Side-chain replacements in a minibinder against a Vibrio DUF1801 protein

Target, a DUF1801 domain-containing protein from Vibrio: MMIETDSQIENLLSDFKMTNLELFQVITELRKTVKESLPTIEEAVKYGGLVFLKEGELLGGIFLRKAFVTMEFSFGNELQDPNNLLEGTGKFRRNIKFRNLDDIDTKLAKYYIEQVYT

Starting binder, 75 residues: NEEDYEPTEGEKKAIRLAKEIYEKLEKGEKVGKTAEEIDNIADSLTSVLMTIKDEEFGEELEKILKRLIKEAFNQ

Backbone model:
């Protein structure tokens, strides 16, 4: 339900903030970028993180770890990656690890996020 | 139809890894030597969970993931 999902997201983000304020700020900026770049994207809490869906399909997620924030791209194999910044060796999925706010720009987060619908 | 579905090699690896993690957690053994090693294992398991269609199995693996993430923060 939309009301339950919003409460779950608020609780998740509160837990992240209490766990690691600096990485929480990374998550908040990535979330903002996702919502600005991907109109109509849906959000949910799954797997201990913030996942993104379109028409019921999981397209990616943002996950707090001890040392970094991981952003997953479900179909990362389809993203253009000229600077070889995507990690992962599976058939479809790729990720980028963000250790601080500067990484959002230097690892080109917006560039990859904008491609998710294409 | 769906009965011919074979798990990917990544799914098979993640399932084997999840079983090893579960056994260590039940015995109270350390899962990884460093927090970063545990973080990478958690990333691998999360990636597989997002592809699993069996809800009951997915829920059981998610419990293991939550314990693993907590273990990383104890390092």
């Amino acid at each position: 339900m939309m009301i339950e999902t919003d409460s779950q997201i608020e609780n998740l983000l509160s837990d992240f903030k209490m766990t690691n304020l600096e990485l929480f700020q990374v998550i908040t900026e990535l979330r903002k970028t996702v919502k600005e770049s991907l109109p109509t994207i849906e959000e949910a809490v799954k797997y201990g993180g913030l996942v993104f869906l379109k028409e019921g399909e999981l397209l990616g997620g943002i996950f707090l770890r001890k040392a970094f924030v991981t952003m997953e791209f479900s179909f990362g194999n389809e993203l253009q990656d000229p600077n070889n910044l995507l990690e992962g060796t599976g058939k479809f999925r790729r990720n980028i690890k963000f250790r601080n706010l500067d990484d959002i720009d230097t690892k080109l987060a917006k560039y990859y996020i904008e491609q998710v619908y294409t | 139809n769906e009965e011919d579905y074979e798990p990917t090699e990544g799914e098979k690896k993640a399932i084997r890894l999840a079983k090893e993690i579960y056994e260590k957690l039940e015995k109270g053994e350390k899962v990884g030597k460093t927090a970063e090693e545990i973080d990478n294992i958690a990333d691998s398991l999360t990636s597989v969970l997002m592809t699993i269609k069996d809800e009951e199995f997915g829920e059981e693996l998610e419990k293991i993931l939550k314990r693993l993430i907590k273990e990383a923060f104890n390092q």

The target's site combined strand residues such as Phe63, Thr70 and Lys97 with loops carrying Tyr47, Arg65 to Phe68, Arg93 and Arg99. The binder met it with helices 2 and 3. All structures and changes in binding here came from computation, not experiment. Each variant carried replacements in the incumbent, the best binder so far, and was compared with it.

1. Glu36Asp and Ala42Lys in helix 2, with Phe73Leu in helix 3, were predicted to bind far worse. These positions had contacted target Arg99, Arg65 and the Thr19/Arg65/Lys66 patch, respectively. Lysine beside an arginine may have been unwelcome, but without a reliable pose no single replacement could be blamed.

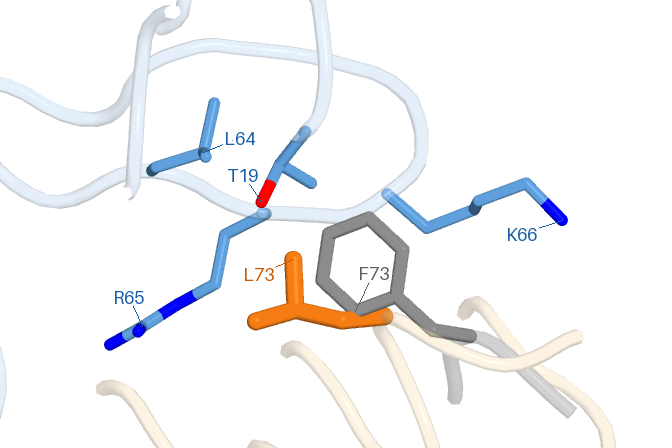
Phe73Leu, overlaid on the earlier pose near target Thr19, Leu64, Arg65 and Lys66, with the old side chain gray, the new one orange and target residues blue. Here and below, any dashes link polar atoms that lie close in one sampled model; the text counts only contacts that most of the models share.

2. Asp43Ala, in helix 2, was superior by the score and became the incumbent. Aspartate had formed salt bridges with target Arg65 and Lys97 and a hydrogen bond with Thr70, whereas alanine only grazed them. That loss did not explain the gain, though new contacts from binder Tyr5 and Thr8 to the target's Thr89–Phe92 loop may have compensated.

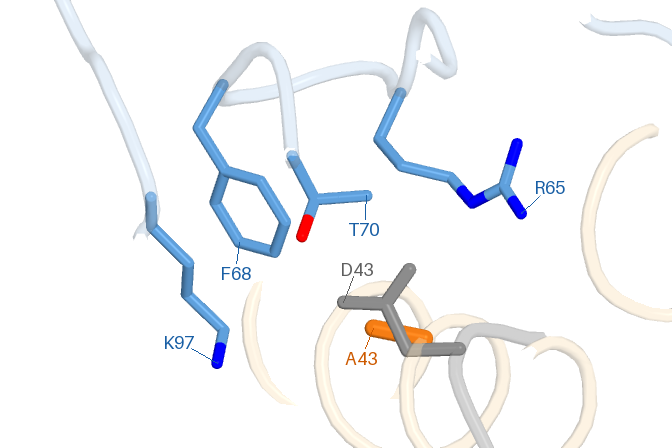
Asp43Ala beside target Arg65, Phe68, Thr70 and Lys97.

3. With Leu65Trp, Ile69Gln and Phe73Tyr, all in helix 3, the modelled interaction got much weaker. Tryptophan reached target Tyr47 and Gly48, but glutamine scarcely met Arg65, where isoleucine had rested, and tyrosine kept only Thr19 of phenylalanine's partners. Added polarity may have spoiled the packing along this helix.

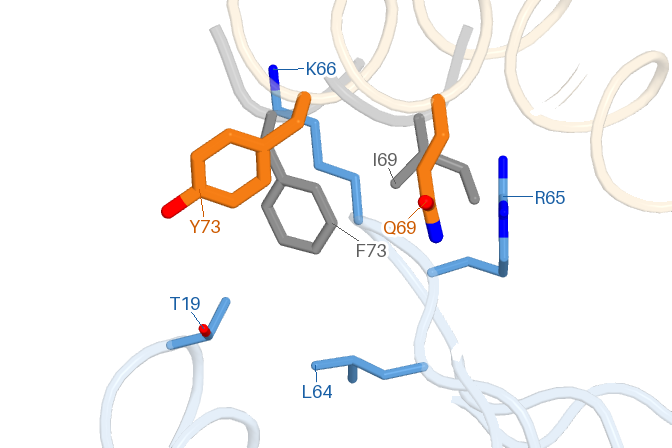
Phe73Tyr and Ile69Gln near target Thr19, Leu64, Arg65 and Lys66.

4. Leu49Asn, Thr51Asp and Ile69Met gave much higher predicted affinity, and all were carried forward. In helix 2, Asn49 stayed against target Tyr47, while Asp51 turned a hydrogen bond with target Arg93 into a salt bridge. Met69 lay against target Arg65, as isoleucine had. The new charge pair was a plausible contributor, but was never tested alone.

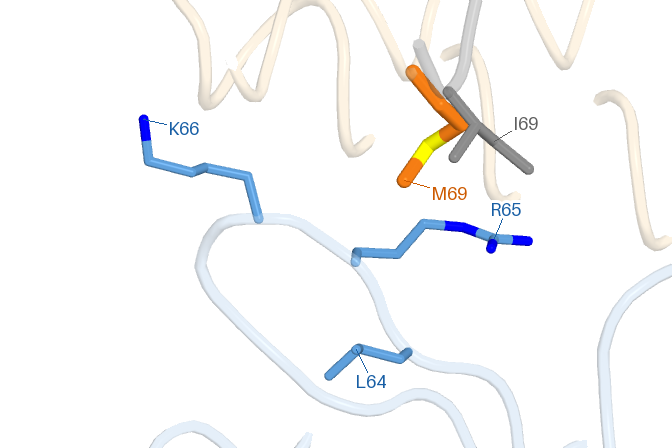
Ile69Met beside target Leu64, Arg65 and Lys66.

5. Glu36Ile with Asn49Asp was far inferior by the score. Isoleucine could not reproduce glutamate's salt bridge to target Arg99 and only brushed Ala67. Asp49 still touched target Tyr47, but put a charge against an aromatic ring. Either change could have mattered, and binder Tyr5 also lost contacts with target Lys91 and Phe92.

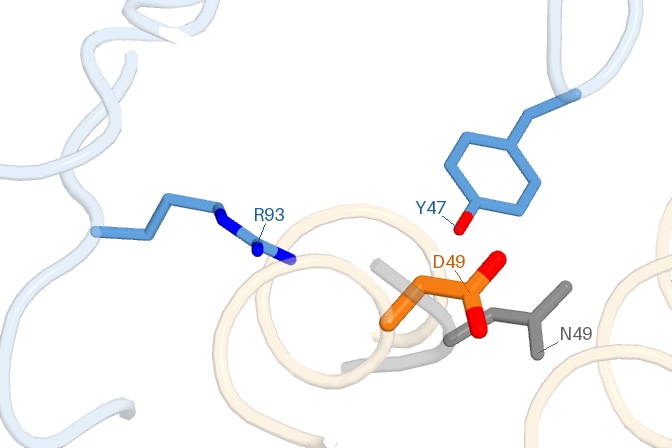
Asn49Asp with target Tyr47 and Arg93.

6. Ala42Leu was expected to hurt greatly. Alanine had sat just within reach of target Arg65, and with leucine no dependable pose emerged. Since the earlier variant with lysine here had fared similarly, the likely reading was that there was too little room for a large side chain.

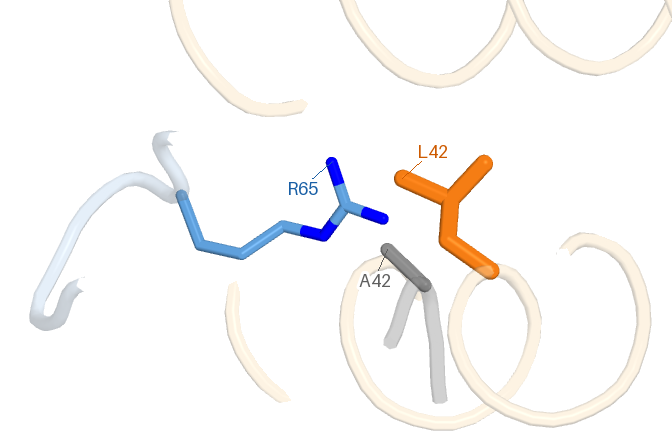
Ala42Leu next to target Arg65.

7. Predicted affinity was much lower with Asp39Leu, in helix 2. Aspartate had nestled among target Arg65, Lys66 and Phe68, hydrogen-bonding to the backbone of Lys66 and Ala67. A leucine side chain cannot make such bonds, which probably explained why the variant could not be placed with confidence.

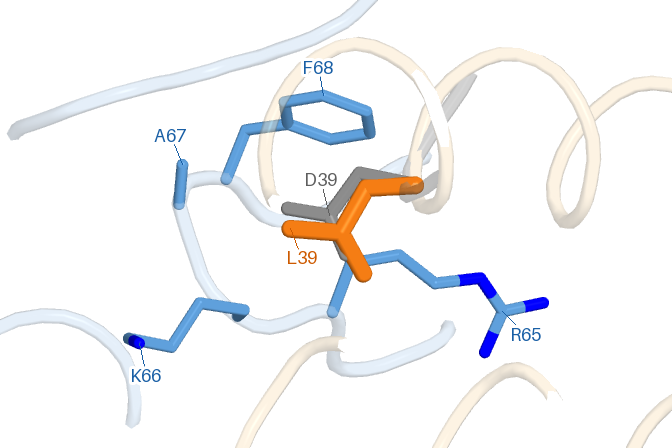
Asp39Leu, overlaid on the earlier pose, with target Arg65, Lys66, Ala67 and Phe68.

8. Thr8Phe, in the binder's N-terminal loop, together with Phe73Asp made the modelled interaction far weaker. Threonine had hydrogen-bonded to the backbone of target Thr89 and touched Gly90; phenylalanine found no lasting partner. Asp73 had a backbone hydrogen bond with target Lys66 but lost the ring's packing, so the damage could have come from either end.

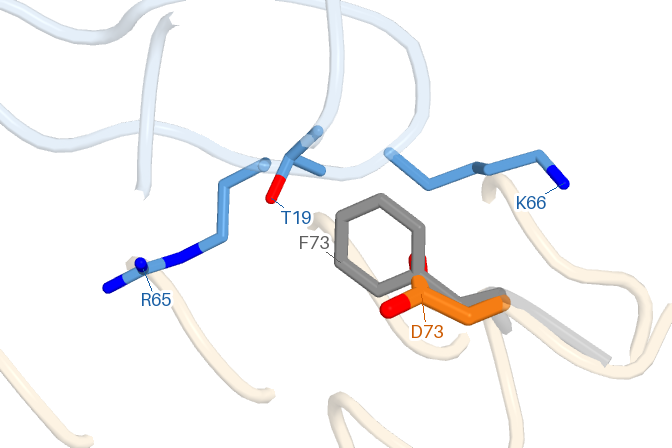
Phe73Asp near target Thr19, Arg65 and Lys66.

9. Ala43Asp, reversing the earlier replacement, was predicted to bind better and became the incumbent. The salt bridges to target Arg65 and Lys97 returned, as did the hydrogen bond to Thr70. A carboxylate suited these basic neighbors, yet alanine had won before positions 49, 51 and 69 changed, so the preference apparently depended on the rest of the binder.

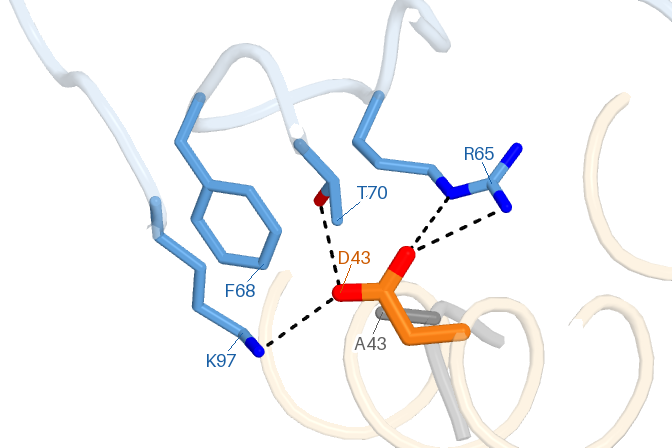
Ala43Asp among target Arg65, Phe68, Thr70 and Lys97.

10. Phe73Leu on its own was far inferior by the score. The ring had spanned target Thr19, Leu64, Arg65 and Lys66, while leucine reached only Thr19 and Lys66. Hydrophobicity alone seemed insufficient: the patch appeared to need phenylalanine's broad, flat, nonpolar surface.

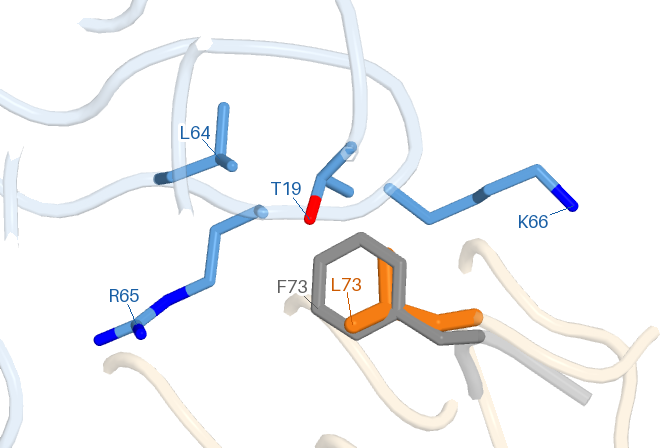
Phe73Leu against target Thr19, Leu64, Arg65 and Lys66.

11. Lys33Tyr, Thr46Val and Phe73Leu were together expected to hurt. Loop position 33 had no stable target contact with either residue. Val46, in helix 2, kept target Phe63 and added Tyr47 but lost threonine's hydrogen bond to Arg65, and Leu73 again covered less of its patch. The contacts left it unclear why the penalty was milder than for Phe73Leu alone.

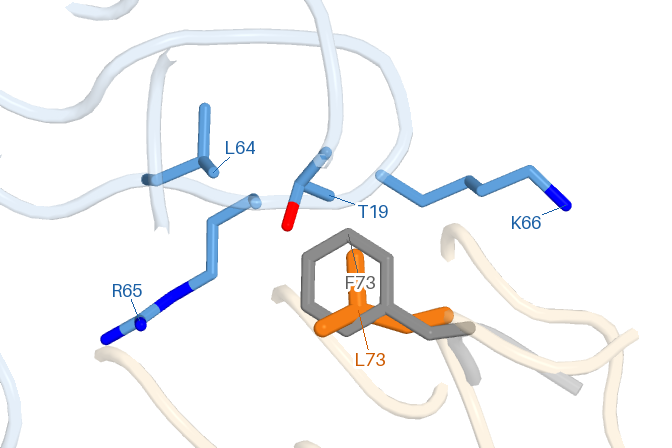
Phe73Leu with target Thr19, Leu64, Arg65 and Lys66.

12. Glu36Gln lowered predicted affinity. Glutamate had touched target Ala67 and paired with Arg99, whereas the similarly sized but neutral glutamine held no persistent contact, suggesting that the charge mattered. Hydrogen bonds from the binder's N-terminal loop to target Thr89 and Lys91 also disappeared.

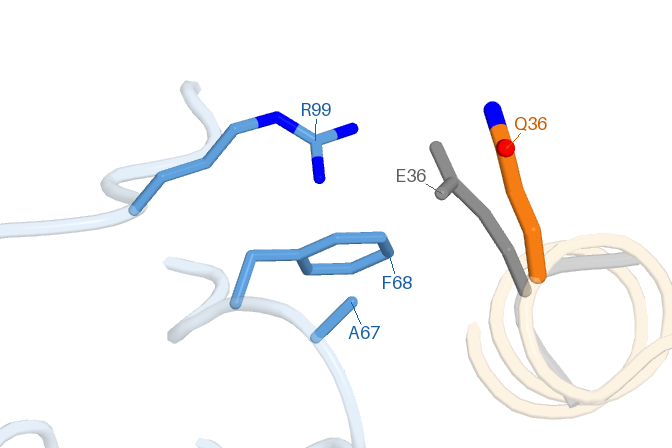
Glu36Gln near target Ala67, Phe68 and Arg99.

13. The variant with Asp39Ala and Met69Gln was predicted to bind much worse. Alanine retained only target Phe68, giving up the hydrogen bonds to the loop backbone. Glutamine merely skimmed target Leu64 and Arg65, where methionine had lain firmly against the arginine. Both losses echoed earlier variants, though their shares could not be separated.

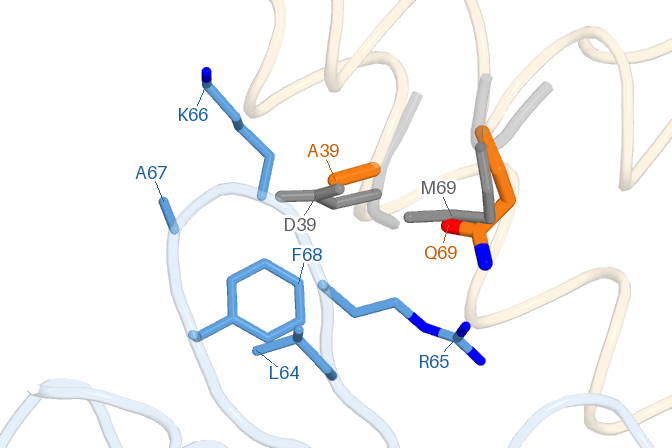
Asp39Ala and Met69Gln along target Leu64, Arg65, Lys66, Ala67 and Phe68.

14. For Asp39Pro with Asp43Glu, the modelled interaction became much weaker, and no trustworthy pose was found. Proline removed the carboxylate that had bound the backbone of target Lys66 and Ala67, and may have distorted helix 2. Glutamate kept a charge for target Arg65 and Lys97, but its extra length could not be judged separately.

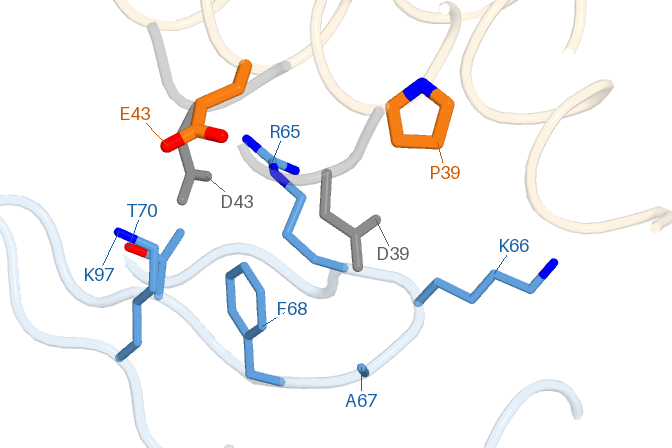
Asp43Glu and Asp39Pro with target Arg65, Lys66, Ala67, Phe68, Thr70 and Lys97.

15. Thr46Val alone was inferior by the score. Valine has nearly threonine's shape and contacted target Phe63 and Tyr47, but lacks the hydroxyl that had bonded to Arg65. That hydrogen bond was apparently worth more than the added nonpolar contact.

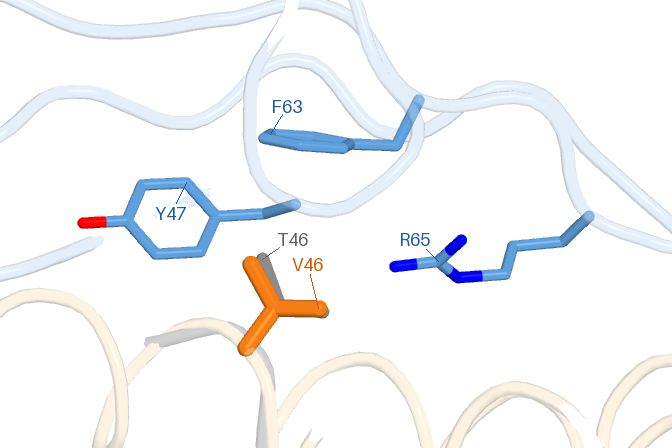
Thr46Val among target Tyr47, Phe63 and Arg65.

16. Asn49Leu, restoring the starting residue, was expected to hurt. Both side chains leaned on target Tyr47, so the local contacts offered little explanation. Elsewhere, binder Thr46 and Glu62 gained contacts with that tyrosine, while binder Tyr5 and Glu6 lost their hold on target Lys91.

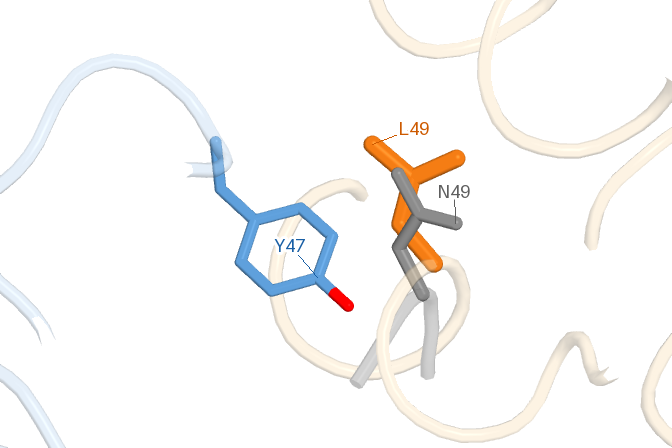
Asn49Leu against target Tyr47.

17. Asp43Tyr gave far lower predicted affinity and no convincing pose. It removed the charge pairing with target Arg65 and Lys97, but alanine had been tolerated without that pairing, so the ring's bulk was the likelier problem.

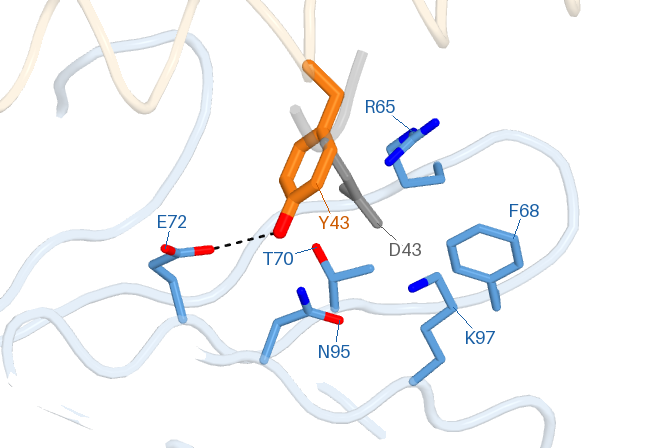
Asp43Tyr with target Arg65, Phe68, Thr70, Glu72, Asn95 and Lys97.

18. Lys24Ala with Asn49Leu was superior by the score and became the incumbent. Leu49 rested on target Tyr47 and now made a backbone hydrogen bond with it. Position 24, in helix 1, had no steady contact with the target before or after. Because Asn49Leu alone had lost ground, Lys24Ala seemed to make the difference, by an indirect route that the contacts did not reveal.

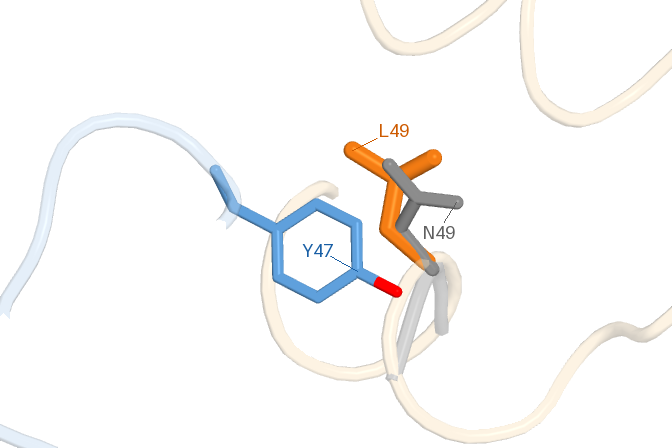
Asn49Leu beside target Tyr47.

That last variant was the best overall. It differed from the start by Lys24Ala, Thr51Asp and Ile69Met, had a confidently modelled interface, and was predicted to bind far better.

Final binder: NEEDYEPTEGEKKAIRLAKEIYEALEKGEKVGKTAEEIDNIADSLTSVLMDIKDEEFGEELEKILKRLMKEAFNQ

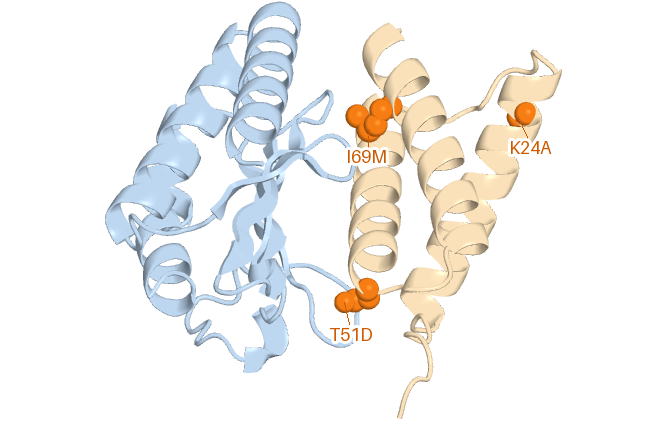
The final complex, with the target pale blue, the binder pale orange and side chains that differ from the start as orange spheres.

Against this basic site, the predictions favored an acidic face on binder helix 2: Asp39 for the backbone of target Lys66 and Ala67, and Glu36 for target Arg99. Asp43, facing target Arg65 and Lys97, was preferred to alanine only in the later background, and Asp51, facing target Arg93, was supported only as part of a group. Near target Arg65, the binder did best with a small Ala42 and the hydroxyl of Thr46.

For packing, the predictions favored binder Phe73 across target Thr19 and Leu64 to Lys66 and, less certainly, nonpolar Met69 against target Arg65. Binder position 49 accepted asparagine or leucine beside target Tyr47, depending on context. Binder Met50 and the N-terminal Tyr5 and Thr8 also contributed contacts, but were never changed in isolation. The predictions argued against bulk at binder positions 42 and 43, removing the carboxylate at 36 or 39, losing the hydroxyl at 46, and a smaller or more polar side chain at 73.